The target, a TrmH family RNA methyltransferase from the Patescibacteria group: MHMNLVIIAHNIRSAYNIGAIFRAADGMGAKKIYLTGYSACPHTEKYVYLRPHEKMISKTALGAEKSIAWVYFKSIGQALKGLKSEGFEIVALEQHPSSIPYSKYRPAGKVAMVVGNEPRGIDARILRQCDRIIEIPMRGQKNSLNVAVALGVAGYGILEADARRNTKQKICHSKRNKR

The starting design, a 71-residue minibinder: VQEIADKLYVELQQLFYGDQYEQTKNLSEDEQIDIVVEFLREVNEPEVIEIILKSLEDDFWDVEEIKKRLQ

This is the structural model for those sequences.
């Protein structure tokens, strides 16, 4: 029915932003979050006490960390290997000479969207592994958005465009079936 | 050995993505390799270095160049 969107949150520096990413991903209906590298993880039952990063994630995710599935990999290559073998198109969200505006991107049925380190972005070594690079055009004085805001804009945007396409197909089928 | 290597890999990542970002933010990929080589020389334990190199390879670093610059 709808495209399958997963999020790869790679080397996210701030636990605050991890929680915001969870909330955005839950809100848009992403299927899963891959936390890779330096990214902090939500609390698991392994520890009795919440560590400071886990507390921050809980505060900003507002329970989304319990409703959306997530997994951790030390290196992004581990996540990419599995996702590529499952037929996911790997899409980086990044300002880049080779990027296209997110509004021009036509998603495959399975998309894994990479978001990266707040100050550094997505490492060039990783961008070379991506099938597509999409951006949010910046029209003001700032040259980037907060990572969770950027995810929200691009993720909701491509999911909404895909949903409108699927609604069109359902209307066509319904008319055919009435006959 | 695996646990030690994993902790050291996290320390290495902090140079680029963590609290020490400001010291490395303007380095080219080639200069970043020099940072990694120096870090591995300080580790100075072959079994630990091999595990860290696997993690670097899984993050798409040029491990052949890193190995070449190690002595």
């Amino acid at each position: 029915m709808h495209m399958n969107l997963v999020i790869i949150a790679h080397n996210i520096r701030s636990a605050y932003n991890i929680g915001a990413i969870f909330r955005a991903a839950d809100g848009m209906g992403a299927k899963k979050i891959y936390l890779t590298g330096y990214s902090a993880c939500p609390h698991t039952e392994k520890y009795v006490y919440l560590r400071p990063h886990e507390k921050m994630i809980s505060k900003t995710a507002l329970g989304a960390e319990k409703s959306i599935a997530w997994v951790y990999f030390k290196s992004i290559g581990q996540a990419l290997k599995g996702l590529k073998s499952e037929g996911f198109e790997i899409v980086a969200l990044e300002q880049h000479p080779s990027s296209i505006p997110y509004s021009k991107y036509r998603p495959a049925g399975k998309v894994a969207m990479v978001v990266g380190n707040e100050p550094r972005g997505i490492d060039a070594r990783i961008l070379r592994q991506c099938d597509r690079i999409i951006e949010i055009p910046m029209r003001g004085q700032k040259n980037s958005l907060n990572v969770a805001v950027a995810l929200g804009v691009a993720g909701y945007g491509i999911l909404e465009a895909d949903a409108r396409r699927n609604t069109k197909q359902k209307i066509c089928h319904s008319k055919r079936n009435k006959r | 050995v695996q646990e030690i290597a994993d902790k050291l890999y996290v320390e290495l990542q902090q140079l680029f993505y963590g609290d020490q970002y400001e010291q490395t933010k303007n380095l080219s990929e080639d200069e970043q390799i020099d940072i990694v080589v120096e870090f591995l020389r300080e580790v100075n334990e072959p079994e630990v270095i091999e595990i860290i190199l696997k993690s670097l390879e899984d993050d798409f670093w040029d491990v052949e160049e890193i190995k070449k610059r190690l002595q």

The target site combines a helical surface bearing I76, L80, R125 and R128 with loops carrying N11, Y38, K74, R120 and D123. The binder meets it with three helices and adjoining loops. All structures and outcomes here are computed, not measured.

## Round 1: position 29

The sequence containing E to D at position 29 is predicted to bind about as tightly as the baseline, the best design so far. Binder E29 forms salt bridges with target R125 and R128; the shorter aspartate makes no lasting contact. New contacts from binder Y17 may compensate. The edit is not kept.

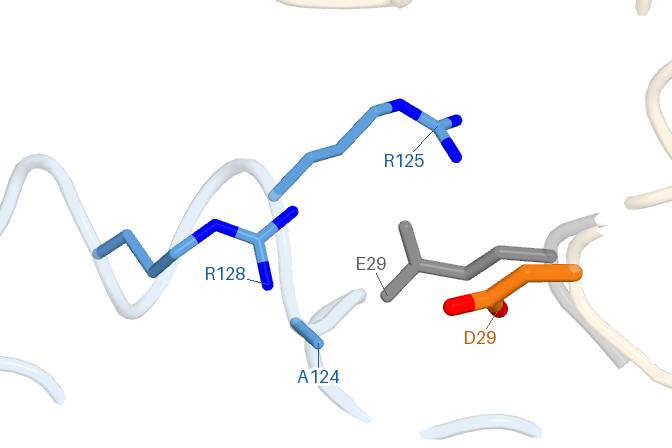
E to D at position 29 near target R125 and R128, with the old side chain gray, the new one orange and target residues blue. Here and below, any dashes link polar atoms that lie close in one sampled model; the discussion ignores those that don't recur across predictions.

## Round 2: position 60

The variant with F to G at position 60 is expected to bind far more weakly than the baseline. From a binder loop, F60 lies against target I76, G77, L80, R125 and Q129. Glycine offers no side chain to cover this partly hydrophobic patch, and the variant cannot be placed reliably. F60 stays.

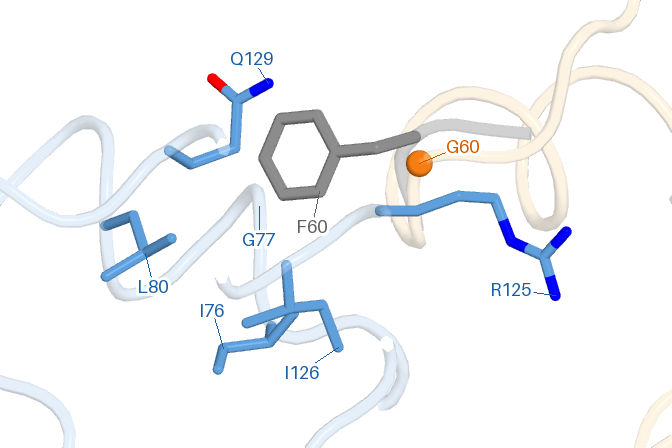
F to G at position 60, overlaid on the earlier pose, near target I76, L80 and R125.

## Round 3: position 18

Predicted affinity for G to F at position 18 is compromised. The binder's loop glycine only grazes target R13 and Y38, whereas phenylalanine rests on both. However, binder F60 loses contact with target I76, so the bulk may shift the binder or strain its loop. Glycine is retained.

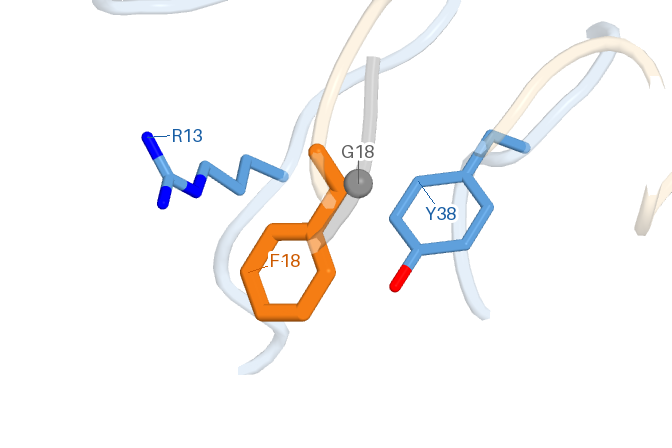
G to F at position 18 beside target R13 and Y38.

## Round 4: positions 59 and 61

The modelled effect of D to T at position 59 with W to I at position 61 is severely detrimental. Binder D59 touches target S75 and hydrogen-bonds to the I76 backbone, while binder W61 leans on target R125. No dependable pose emerges, and the pair is dropped without showing which edit is responsible.

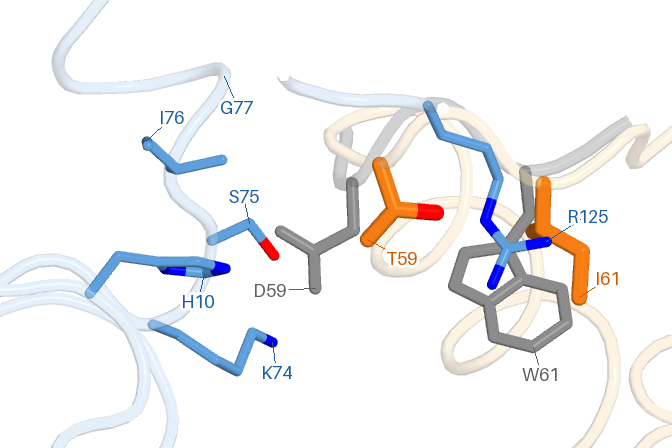
D to T at position 59 and W to I at position 61, overlaid on the earlier pose, near target S75, I76 and R125.

## Round 5: position 32

Engagement of the target with Q to E at position 32 is predicted to intensify. In the binder's second helix, glutamine hydrogen-bonds to target R125; glutamate forms salt bridges with both R120 and R125. A negative charge on a side chain of similar size plausibly suits these arginines. This variant becomes the baseline.

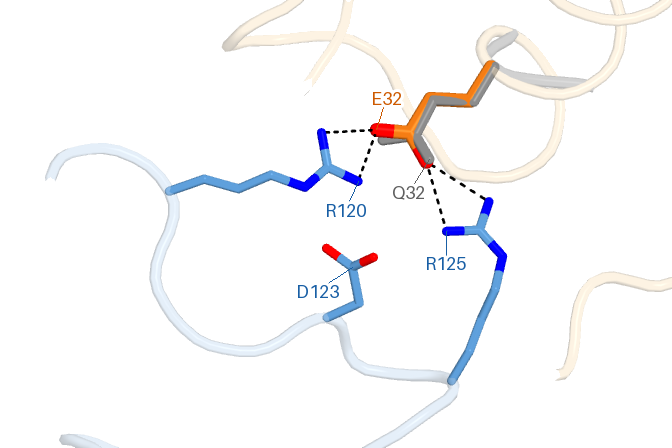
Q to E at position 32 among target R120, D123 and R125.

## Round 6: position 60

With F to G at position 60, the modelled binder falls far short of the new baseline. Glycine merely brushes target R125, R128 and Q129, and backbone hydrogen bonds to target S75 and G77 disappear. The ring seems to help seat the neighbouring binder helix, and it is retained.

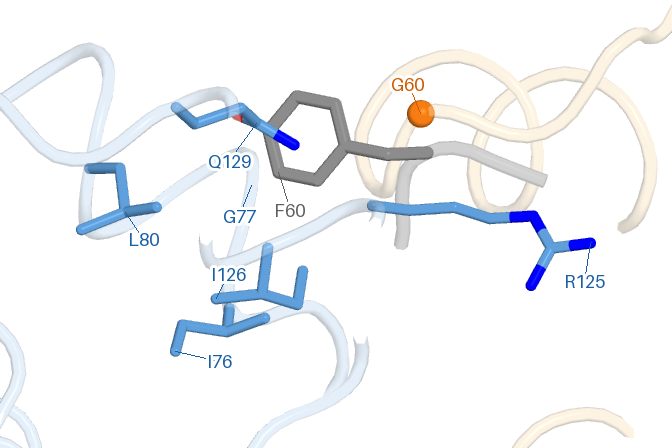
F to G at position 60 facing target I76, G77, L80 and R125.

## Round 7: positions 29 and 60

The sequence containing E to Q at position 29 and F to M at position 60 is predicted to bind much more loosely. Glutamine lacks the charge that pairs with target R128, and flexible methionine may replace the ring poorly against target I76 and L80. Without a trustworthy pose, both explanations are tentative. Neither edit is kept.

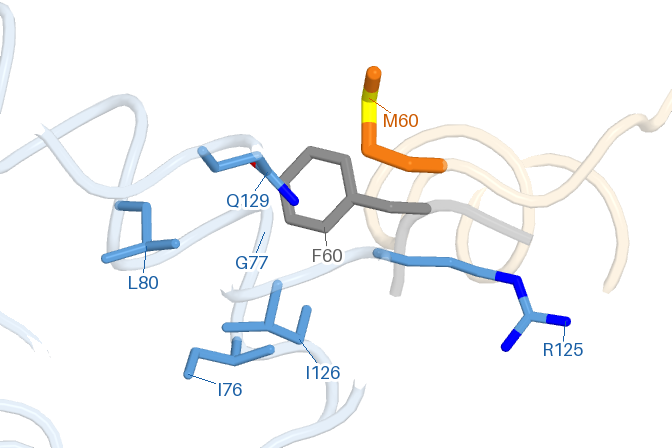
F to M at position 60 near target I76, L80 and Q129.

## Round 8: positions 13 and 29

The variant with Q to R at position 13 and E to K at position 29 is expected to bind far more weakly. Binder Q13 skims target N11, G37, Y38 and K74, while binder E29 pairs with target R128. Added positive charge may be repelled by this basic surface, though the variant's placement is uncertain. The baseline stands.

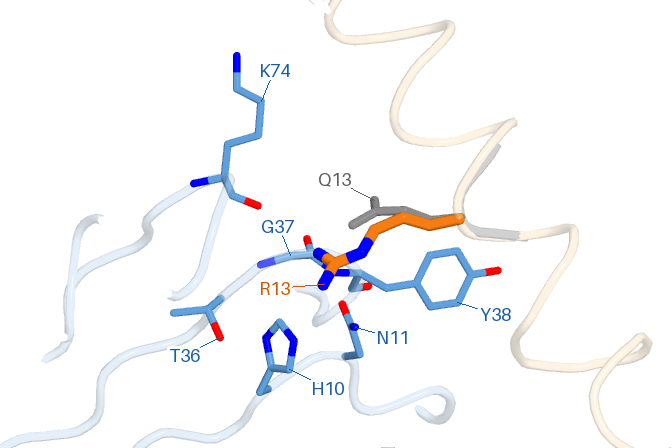
Q to R at position 13, overlaid on the earlier pose, near target N11, Y38 and K74.

## Round 9: position 18

Computed affinity for G to Y at position 18 is reduced. Tyrosine settles against target R13, which glycine scarcely reaches, but neighbouring binder Y17 loses its hydrogen bond and packing with target D123. As with phenylalanine, a local gain seems to cost contacts elsewhere. The edit is discarded.

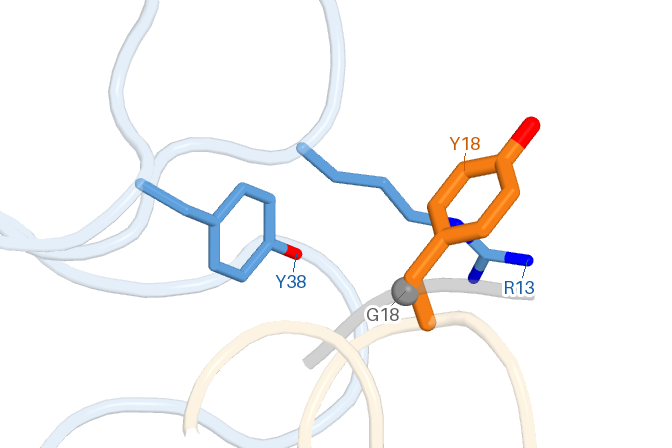
G to Y at position 18 beside target R13 and Y38.

## Round 10: positions 15 and 55

The predicted effect of L to K at position 15 with S to Y at position 55 is strongly favorable. In the binder's third helix, Y55 packs against target K74 in place of serine's hydrogen bond and preserves the backbone bond to target S75. Binder D6 loses its salt bridge to that lysine.

An aromatic ring can lie along lysine's hydrocarbon stem, which may explain the gain. Binder position 15 has no steady target contact before or after, but an indirect contribution remains possible. Both edits enter the baseline.

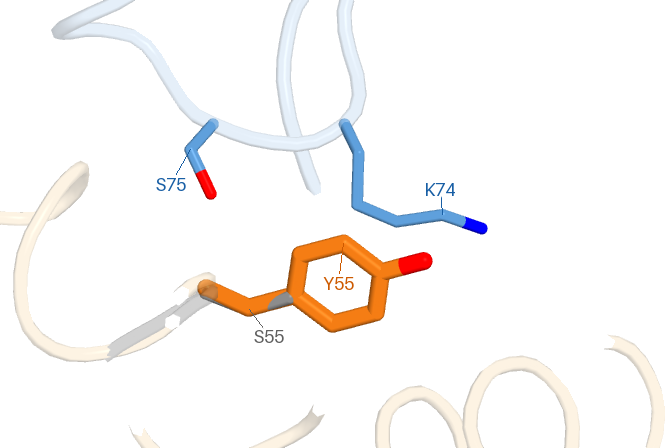
S to Y at position 55 beside target K74 and S75.

## Round 11: position 61

Engagement with W to D at position 61 is predicted to wane sharply. The binder's tryptophan rests on target R125. Aspartate could in principle pair with that arginine, yet no reliable pose results, suggesting that a broad packing surface matters more here than charge. W61 stays.

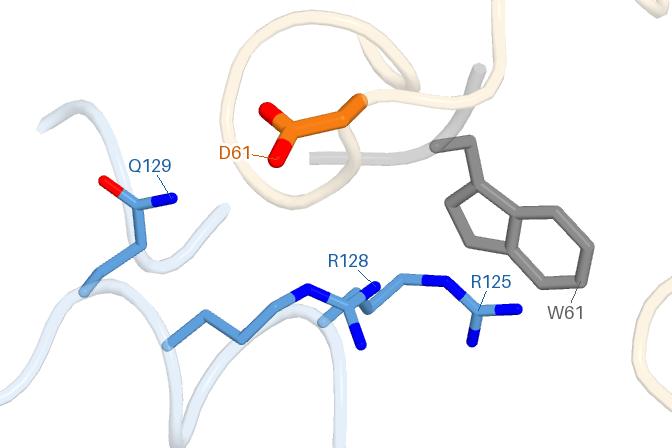
W to D at position 61, overlaid on the earlier pose, near target R125, R128 and Q129.

## Round 12: positions 21 and 60

With Y to D at position 21 and F to E at position 60, the binder is predicted to underperform the baseline greatly. Binder Y21 lies against target P119 and R120, and binder F60 covers target I76 and L80. Carboxylates are costly to bury and probably substitute poorly for these rings, though no convincing pose is found. Both edits are dropped.

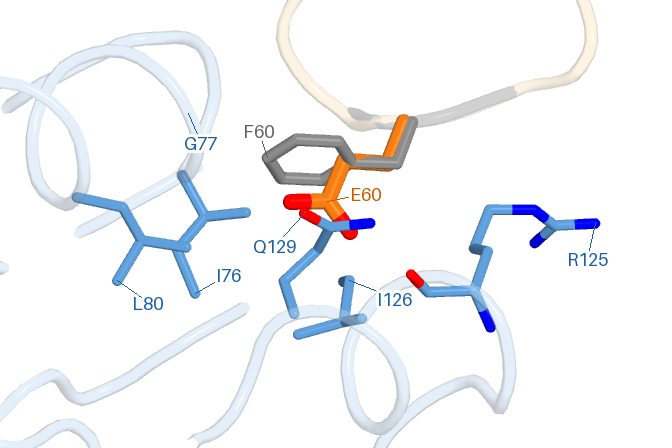
F to E at position 60, overlaid on the earlier pose, near target I76, L80 and R125.

## Round 13: positions 32 and 60

The sequence containing E to K at position 32 and F to G at position 60 is computed to bind far more loosely. Lysine forfeits the salt bridges to target R120 and R125, while glycine gives up the packing on target I76 and L80. Both new residues make only glancing contact, and neither is kept.

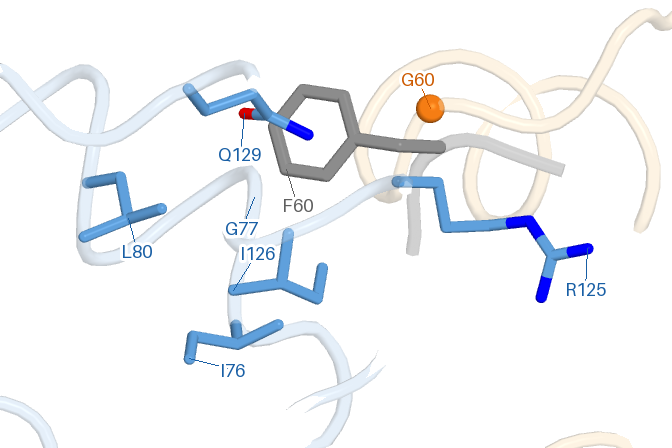
F to G at position 60 near target I76, L80 and R125.

## Round 14: positions 17 and 29

The variant with Y to F at position 17 and E to I at position 29 is expected to bind more weakly. Binder F17 keeps tyrosine's packing but lacks the hydroxyl that bonds to target D123. Isoleucine loses the salt bridge to target R128. Either polar loss could matter, and the baseline stands.

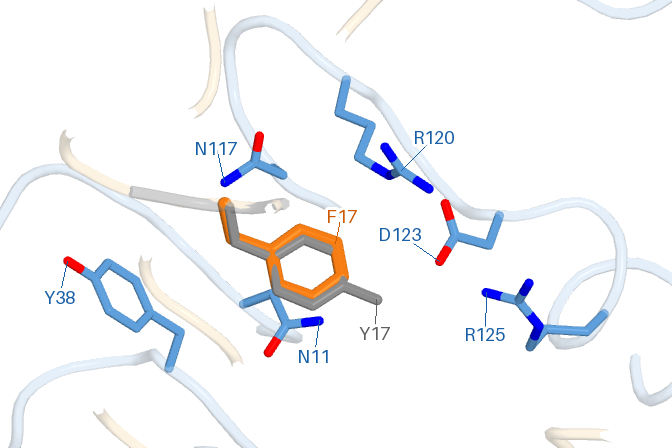
Y to F at position 17 among target N11, Y38, N117, R120 and D123.

## Round 15: position 60

Predicted affinity for F to G at position 60 alone is compromised. The ring's packing again gives way to faint contact with target R125 and Q129. The loss is smaller than in round 13, suggesting that binder K32 adds to the harm there. F60 is retained.

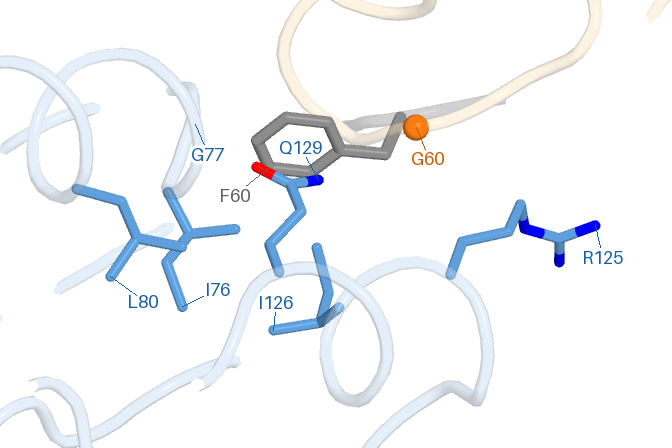
F to G at position 60 near target L80, R125 and Q129.

## Round 16: positions 17 and 18

The computed effect of Y to S at position 17 with G to M at position 18 is detrimental. Binder Y17 contacts target N11, Y38, N117, R120 and D123; serine keeps only Y38. Methionine adds packing against target R13 and P119, apparently without making up the difference. Neither edit is carried forward.

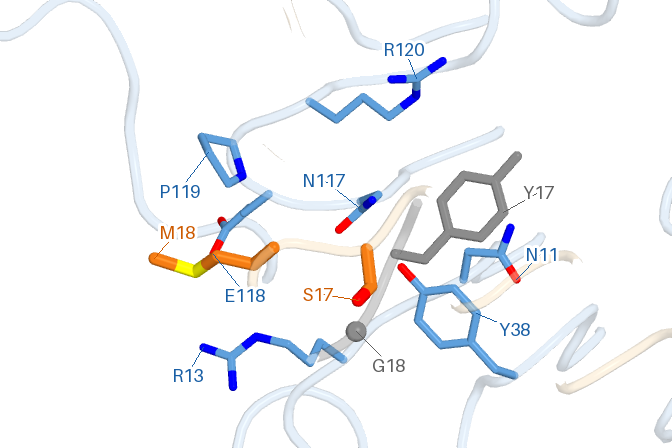
Y to S at position 17 and G to M at position 18 near target R13, Y38, N117 and P119.

## Round 17: position 32

Engagement with E to Q at position 32 is predicted to persist about unchanged. The salt bridges revert to a hydrogen bond with target R125, while binder F16 and T24 gain backbone hydrogen bonds to target R120. These may explain why the charge matters less than in round 5. E32 stays.

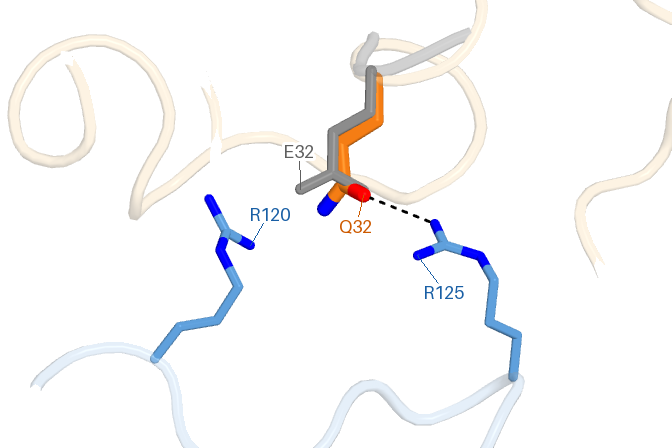
E to Q at position 32 beside target R120 and R125.

## The resulting design

The best design comes from round 10 and is predicted to bind far better than the start. It carries L to K at position 15, Q to E at position 32 and S to Y at position 55.

Its sequence: VQEIADKLYVELQQKFYGDQYEQTKNLSEDEEIDIVVEFLREVNEPEVIEIILKYLEDDFWDVEEIKKRLQ

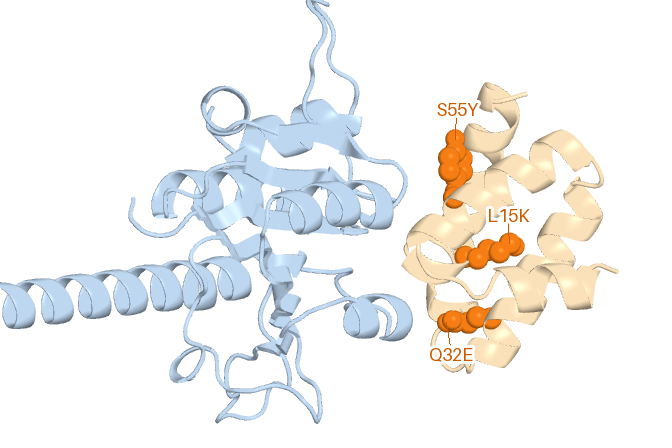
The final complex, with the target pale blue, the binder pale orange and side chains that differ from the start as orange spheres.

The predictions favor aromatic binder residues across this site. The clearest cases are F60 against target I76 and L80, and W61 against target R125. Support for binder Y17 near target N117 and D123, Y21 on target P119, and Y55 on target K74 comes only from paired edits, as does that for binder K15 and D59.

Near the target's arginines, the predictions favor glutamate at binder position 32, although glutamine matches it in the final setting, and accept either acid at position 29. They disfavor stripping the rings from binder positions 60 and 61, replacing binder G18 with a bulky residue, and combinations that put positive charge at binder positions 13, 29 or 32.